Engineer: The target is a dinitrogenase iron-molybdenum cofactor biosynthesis domain-containing protein from Bacteroidia, or possibly one domain of it.

Target sequence: MSNLKNQKKHHPMKVAITSSGKELTSLPDKRFGRCNCFVIYDTESDSVEVVDNPSRDYNEGAGPAAMQLIASKGAGKIITGHLGGKAASVAKQLGIEMTPLDDNQRSVEEVIQMIKQNS

Starting design, a 69-residue minibinder: GPERYFEIFAIFYNSEEELEIAREALRKAAREIRRKGIRDPREQQRLYAAGLAEAFPRVHALSEARRRQ

The two are predicted to dock like this:
């Protein structure tokens, strides 16, 4: 019997975390659309992809562009600070879970450890 | 189909020219989904989003040009 029958374990396979830098010791970025980069954590393979965020330099449309980028990576969950109303509405319609940052004292790698302990 | 994803993302586009770029990107993704026989709704969603993300630099350039007027 496969362990895939456990419906409560059908959480998103990929989690996108906004990051202030490319190192996993970086703090999460409180910005979504203009964050420095994204760290895509794959909960099944326990692997990390660091994805540059070209929208950080856009004069407008950064939130929408970032959302399209994250969805294109197959992420089902986003961990970020503030998310504008339009982007939040799109995430909801796409079934992408949004988790706000409560504080910025934990590094991206510490956030990943919390994801692993709770999955 | 692609009409759902067009509606979801339409709020990001501010002109008929930008909307047509988005429509073409979604049509291309729909053709790929059909050609490859992709039935998983999550994978379809990823492919539609990838098409839009690939096209977005053109949309951004049009938006920037409009703002300079």
């Amino acid at each position: 019997m496969s362990n895939l029958k456990n419906q409560k374990k059908h959480h998103p396979m990929k989690v996108a975390i906004t990051s202030s830098g490319k190192e996993l010791t970086s703090l999460p970025d409180k910005r979504f659309g203009r964050c420095n980069c994204f760290v895509i954590y794959d909960t099944e393979s326990d692997s990390v992809e660091v994805v540059d965020n070209p929208s950080r330099d856009y004069n407008e449309g950064a939130g929408p562009a970032a959302m399209q980028l994250i969805a294109s990576k197959g992420a089902g969950k986003i961990i970020t600070g503030h998310l504008g109303g339009k982007a939040a509405s799109v995430a909801k319609q796409l079934g992408i879970e949004m988790t706000p940052l409560d504080d910025n004292q934990r590094s991206v790698e510490e956030v990943i450890q919390m994801i692993k302990q709770n999955s | 189909g692609p009409e759902r994803y067009f509606e979801i993302f339409a709020i990001f586009y501010n002109s008929e020219e930008e909307l047509e770029i988005a429509r073409e990107a979604l049509r291309k993704a729909a053709r790929e989904i059909r050609r490859k026989g992709i039935r998983d709704p999550r994978e379809q969603q990823r492919l539609y989003a990838a098409g839009l993300a690939e096209a977005f630099p053109r949309v951004h350039a049009l938006s920037e040009a409009r703002r300079r007027q």

Where does the binder sit?

Analyst: Its first and third helices lie against the target's helical stretches P64 to K73 and K86 to L94, and the loop from Y58 to G61. All structures and effects on binding here are computed, not measured.

Engineer: Does A49Q, in the binder's third helix, disrupt association with the target?

Analyst: Yes, association is predicted to suffer. A49 sits against the target's A71 and S72. A longer, polar side chain may fit poorly there, but the variant has no reliable pose to confirm that.

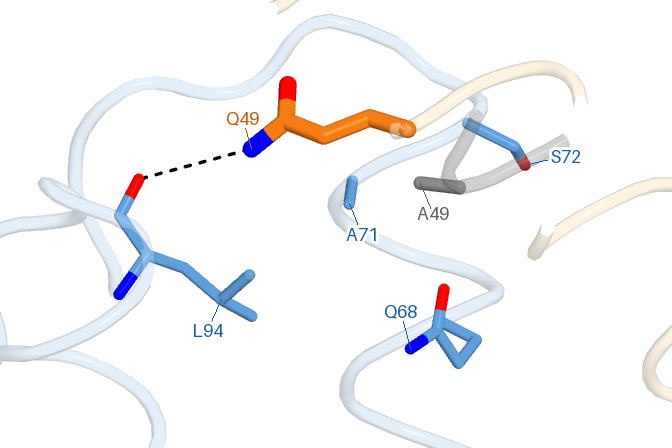
A49Q near the target's Q68, A71, S72 and L94, with the old side chain gray, the new one orange and target residues blue. Throughout, dashed lines are the polar contacts of just the one model drawn; the text counts only contacts that most of the models share.

Engineer: Would the L52T variant bind better or worse than the starting design?

Analyst: Worse, by prediction. L52, also in the third helix, rests on the target's Q68. Threonine is shorter and less suited to helices, so it may lose that support, though its placement is uncertain.

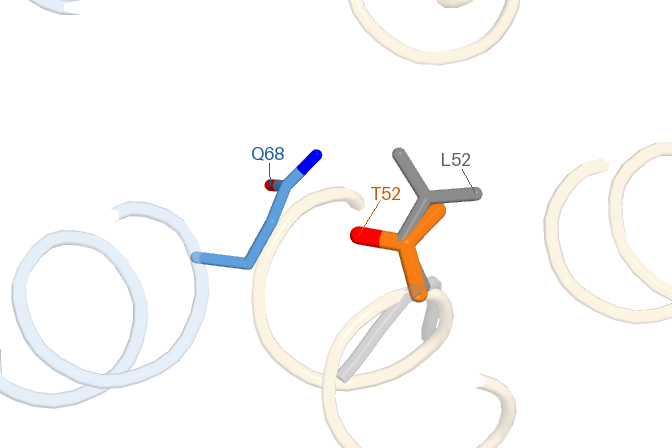
L52T beside the target's Q68.

Engineer: Does F9L, in the first helix, strengthen binding?

Analyst: No, predicted binding gets weaker. The ring of F9 touches the target's Q68 and L94. Leucine keeps the hydrophobic character but perhaps lacks the reach; the variant's pose is too uncertain to tell.

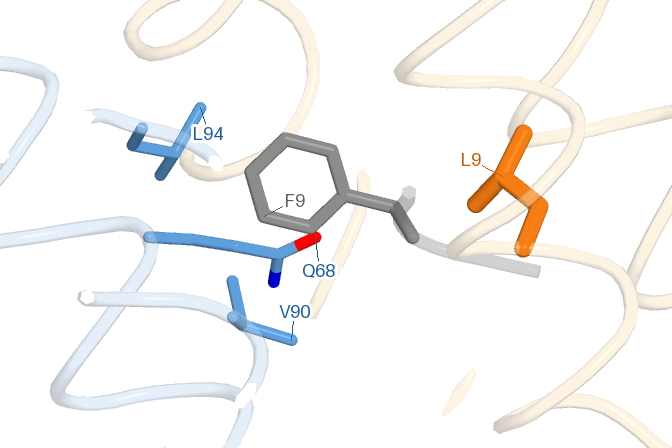
F9L laid onto the earlier design's pose, with the target's Q68, V90 and L94.

Engineer: Does the F12L variant gain or lose affinity?

Analyst: It loses predicted affinity, so the starting design remains the best so far. F12, in the first helix, covers the target's nonpolar P64 and V90. No dependable pose emerges with leucine, which suggests that hydrophobicity alone is insufficient here.

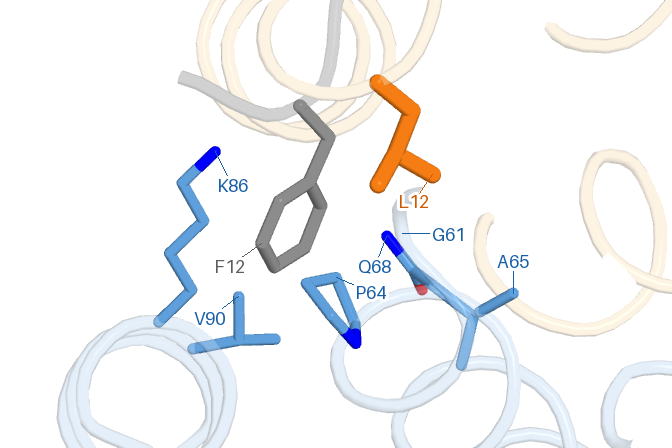
F12L among the target's G61, P64, A65, Q68, K86 and V90.

Engineer: What's the verdict on F12Q?

Analyst: Favourable: predicted binding improves greatly, and this becomes the best design so far. Glutamine keeps contact with the target's P64, reaches G61 and hydrogen bonds to K86. Its amide may suit the polar groups around this nonpolar patch. The gain comes even though the binder's F9 loses Q68 and L94, and its Y13 loses a hydrogen bond to Q68.

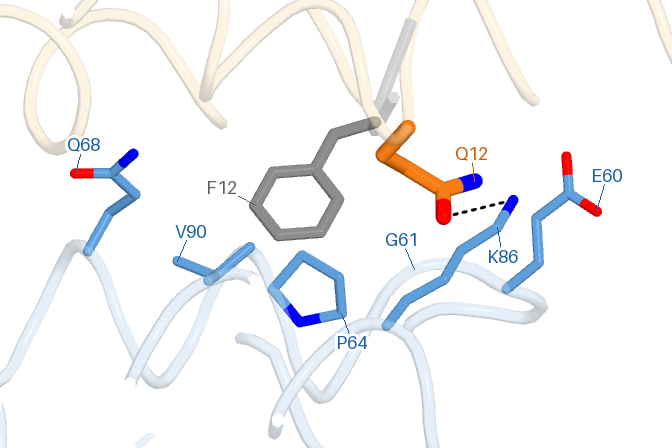
F12Q with the target's E60, G61, P64, Q68, K86 and V90.

Engineer: Is A49M something I'd regret ordering, binding-wise?

Analyst: Probably; predicted binding gets far worse. Methionine retains alanine's contacts with the target's A71 and S72 and adds L94. However, the binder's F56 leaves Q68 and its R67 leaves N59, so the extra bulk may shift the third helix in this design.

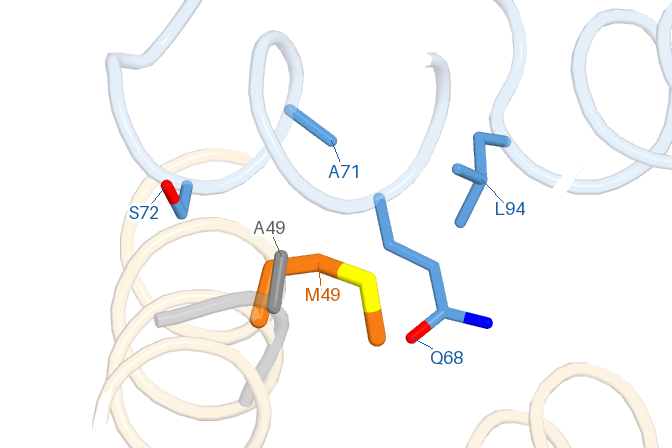
A49M with the target's Q68, A71, S72 and L94.

Engineer: Does Q12R disrupt association?

Analyst: Yes, severely in the prediction. Arginine gives up glutamine's contact with the target's P64 and its hydrogen bond to K86. It instead bonds to the backbone of E60 and G61 and touches G61 and A65, while the binder's L52 gains Q68. Leaving P64 uncovered, or bringing a positive charge near K86, could be the cost.

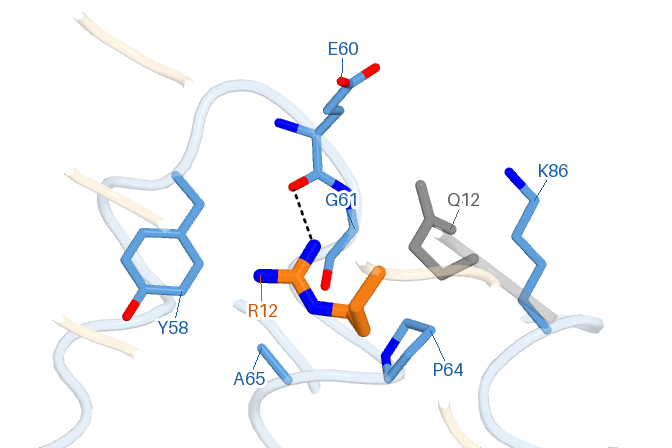
Q12R with the target's Y58, E60, G61, P64, A65 and K86.

Engineer: Would R67K bind better or worse than the best design so far?

Analyst: Far worse, as modelled. R67, late in the third helix, lies along the target's N59 and E60. Lysine forms a salt bridge with E60 but loses N59. Arginine's broad, flat end seems to matter more on this loop than the charge pair does.

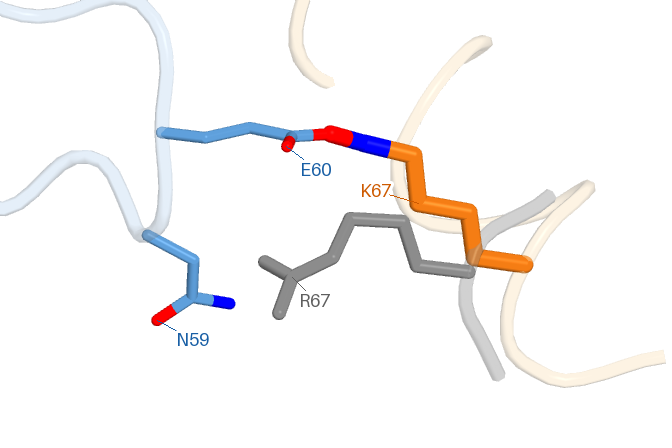
R67K beside the target's N59 and E60.

Engineer: Does S63R strengthen binding?

Analyst: Yes, it strengthens predicted binding and is carried forward. Serine, in the third helix, only grazes the target's E60, whereas arginine is long enough to lie against it and has a complementary charge. The binder's F9 also settles onto Q68, V90 and L94, while its Q12 loses G61 and its F56 loses Q68. The benefit may therefore extend beyond the new side chain.

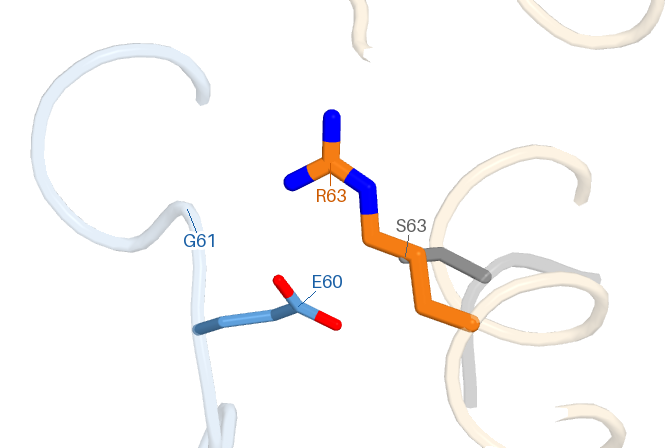
S63R beside the target's E60 and G61.

Engineer: Does the H60W variant gain or lose affinity?

Analyst: It loses affinity in the prediction. The binder's H60, in the third helix, rests against the target's Y58. Tryptophan keeps that contact and extends to N59, but the hydrogen bond from the binder's E64 to N59 disappears. The larger ring may crowd out a useful polar interaction.

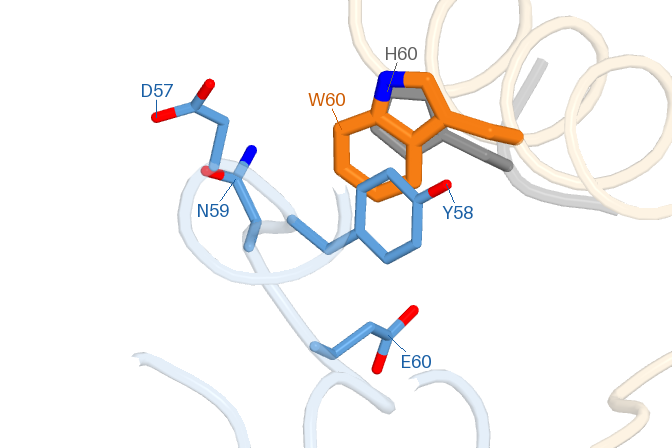
H60W with the target's D57, Y58, N59 and E60.

Engineer: What's the verdict on I8A?

Analyst: Unfavourable, with much weaker predicted binding. I8, in the first helix, spans the target's V90, Q93 and L94. Alanine still touches Q93 and L94 but falls short of V90, which the binder's Q12 loses too. That probably leaves a hydrophobic patch poorly covered.

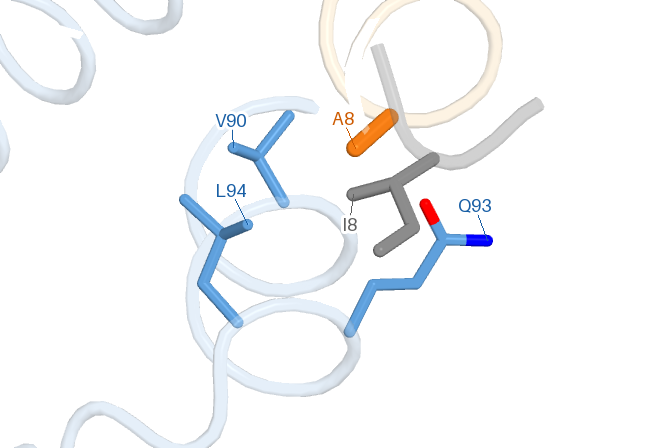
I8A with the target's V90, Q93 and L94.

Engineer: Would I regret ordering E32Y?

Analyst: No, it improves predicted binding and joins F12Q and S63R in the best design so far. Position 32 is in the binder's second helix, where neither glutamate nor tyrosine makes lasting contact with the target. The binder's F56 regains Q68, so the effect may be indirect, but the contacts don't really explain it.

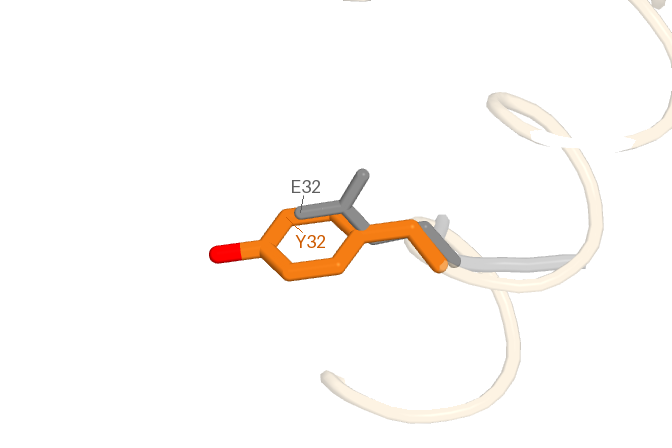
E32Y, with no target residue close enough to be drawn.

Engineer: Does F9L disrupt association in this background?

Analyst: Yes, predicted association is badly disrupted. F9 lies across the target's Q68, V90 and L94, and leucine holds none of them steadily. The binder's I8 loses V90, and its Y13 and R42 lose hydrogen bonds to Q68 and the P12 backbone, respectively. A new salt bridge from its R63 to the target's E60 doesn't compensate. Both F9L variants suggest that the ring helps seat the first helix.

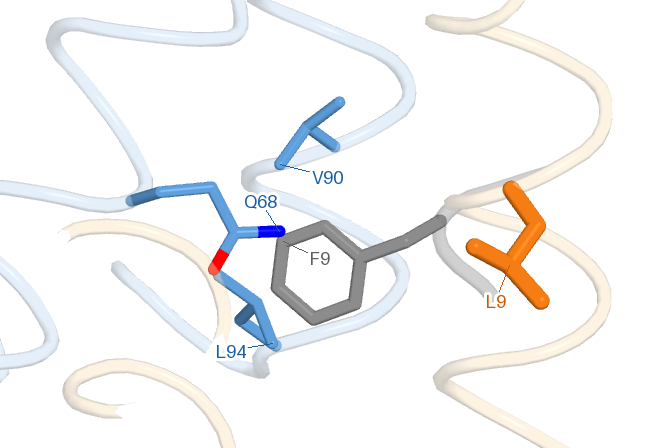
F9L with the target's Q68, V90 and L94.

Engineer: Would A49M now bind better or worse than the best design so far?

Analyst: Neither; predicted binding is about the same, and alanine stays. Methionine adds the target's Q68 and L94 to A71 and S72. Elsewhere, the binder's F9 gains P64, and its N14 and R63 gain hydrogen bonds to E60. Against that, its I8 loses L94, I11 loses K86 and Q12 loses its bond to Q68. These shifts may cancel out. Given the earlier A49M result, tolerance of bulk here appears to depend on the rest of the binder.

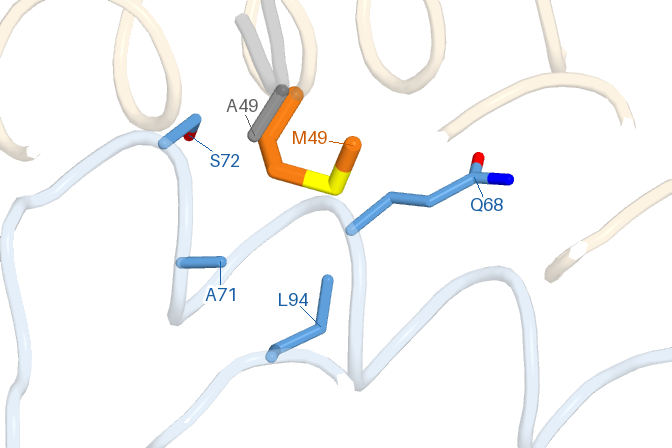
A49M in this background, with the target's Q68, A71, S72 and L94.

Engineer: Does Q12F strengthen binding?

Analyst: Yes, predicted binding is stronger, and phenylalanine is kept. By now, glutamine touches the target's P64 and V90 and hydrogen bonds to Q68 and the P64 backbone. The ring trades those bonds for a broad fit against P64, M67, Q68, K86, A87 and V90, although the binder's F56 loses Q68. This reverses the earlier preference, perhaps because S63R and E32Y let the ring sit more fully between the target's helices. No variant separates their roles in that reversal.

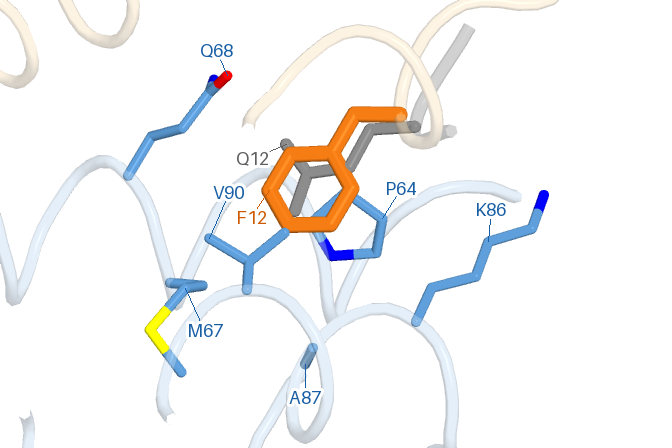
Q12F among the target's P64, M67, Q68, K86, A87 and V90.

Engineer: Does the A50P variant gain or lose affinity?

Analyst: It loses a great deal of predicted affinity. Both residues touch the target's S72, but proline lacks the backbone hydrogen a helix needs and probably distorts the third helix. The binder's Y5 and Q45 both lose the target's L94, including Q45's hydrogen bond to its backbone. The binder's F56 returning to Q68 doesn't offset this.

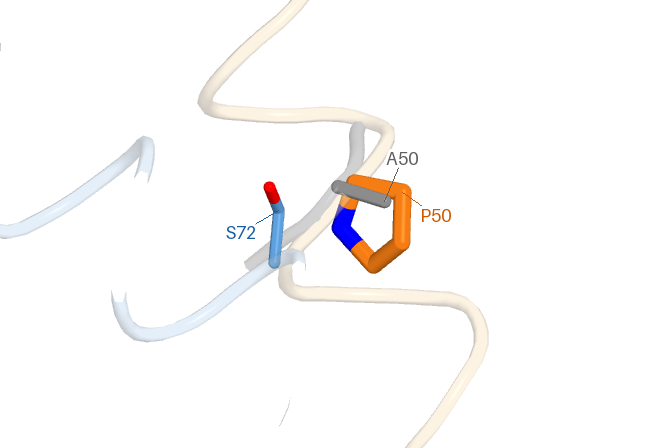
A50P beside the target's S72.

Engineer: Which design is best overall?

Analyst: The one with E32Y/S63R, and with phenylalanine restored at position 12. It is predicted to bind far better than the start, with a confidently modelled interface.

Final design: GPERYFEIFAIFYNSEEELEIAREALRKAARYIRRKGIRDPREQQRLYAAGLAEAFPRVHALREARRRQ

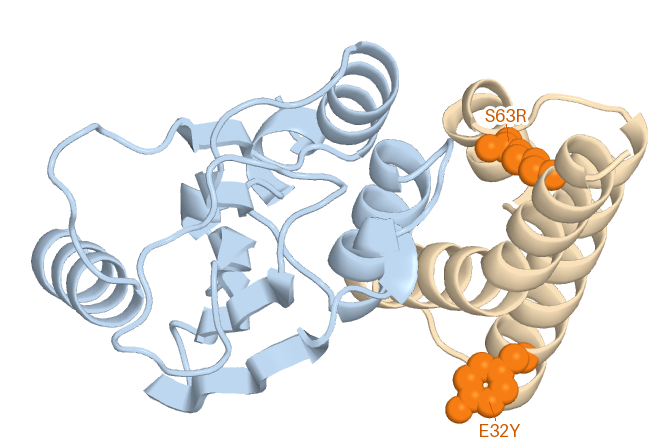
The final complex, with the target pale blue, the binder pale orange and side chains that differ from the start as orange spheres.

Engineer: So what does this target want from a binder?

Analyst: The predictions favour substantial hydrophobic side chains on the first helix: I8 by the target's Q93 and L94, and an aromatic F9 across Q68, V90 and L94. Position 12 should cover the target's P64. Phenylalanine does best there in the final background and glutamine in the starting one, while leucine and arginine fare poorly.

On the third helix, they favour alanine at 49 and 50 against the target's S72, and leucine at 52 against Q68. Along the target's Y58 to E60 loop, they favour histidine at 60, which leaves room for the binder's E64 to bond with N59, and arginines at 63 and 67. Tyrosine at 32 helps without steady target contact.

They argue against shrinking positions 8, 9 or 52, and against proline at 50, tryptophan at 60 or lysine at 67. Enlarging position 49 is neutral at best. A new contact or salt bridge is not enough to improve predicted binding when other parts of the interface give way.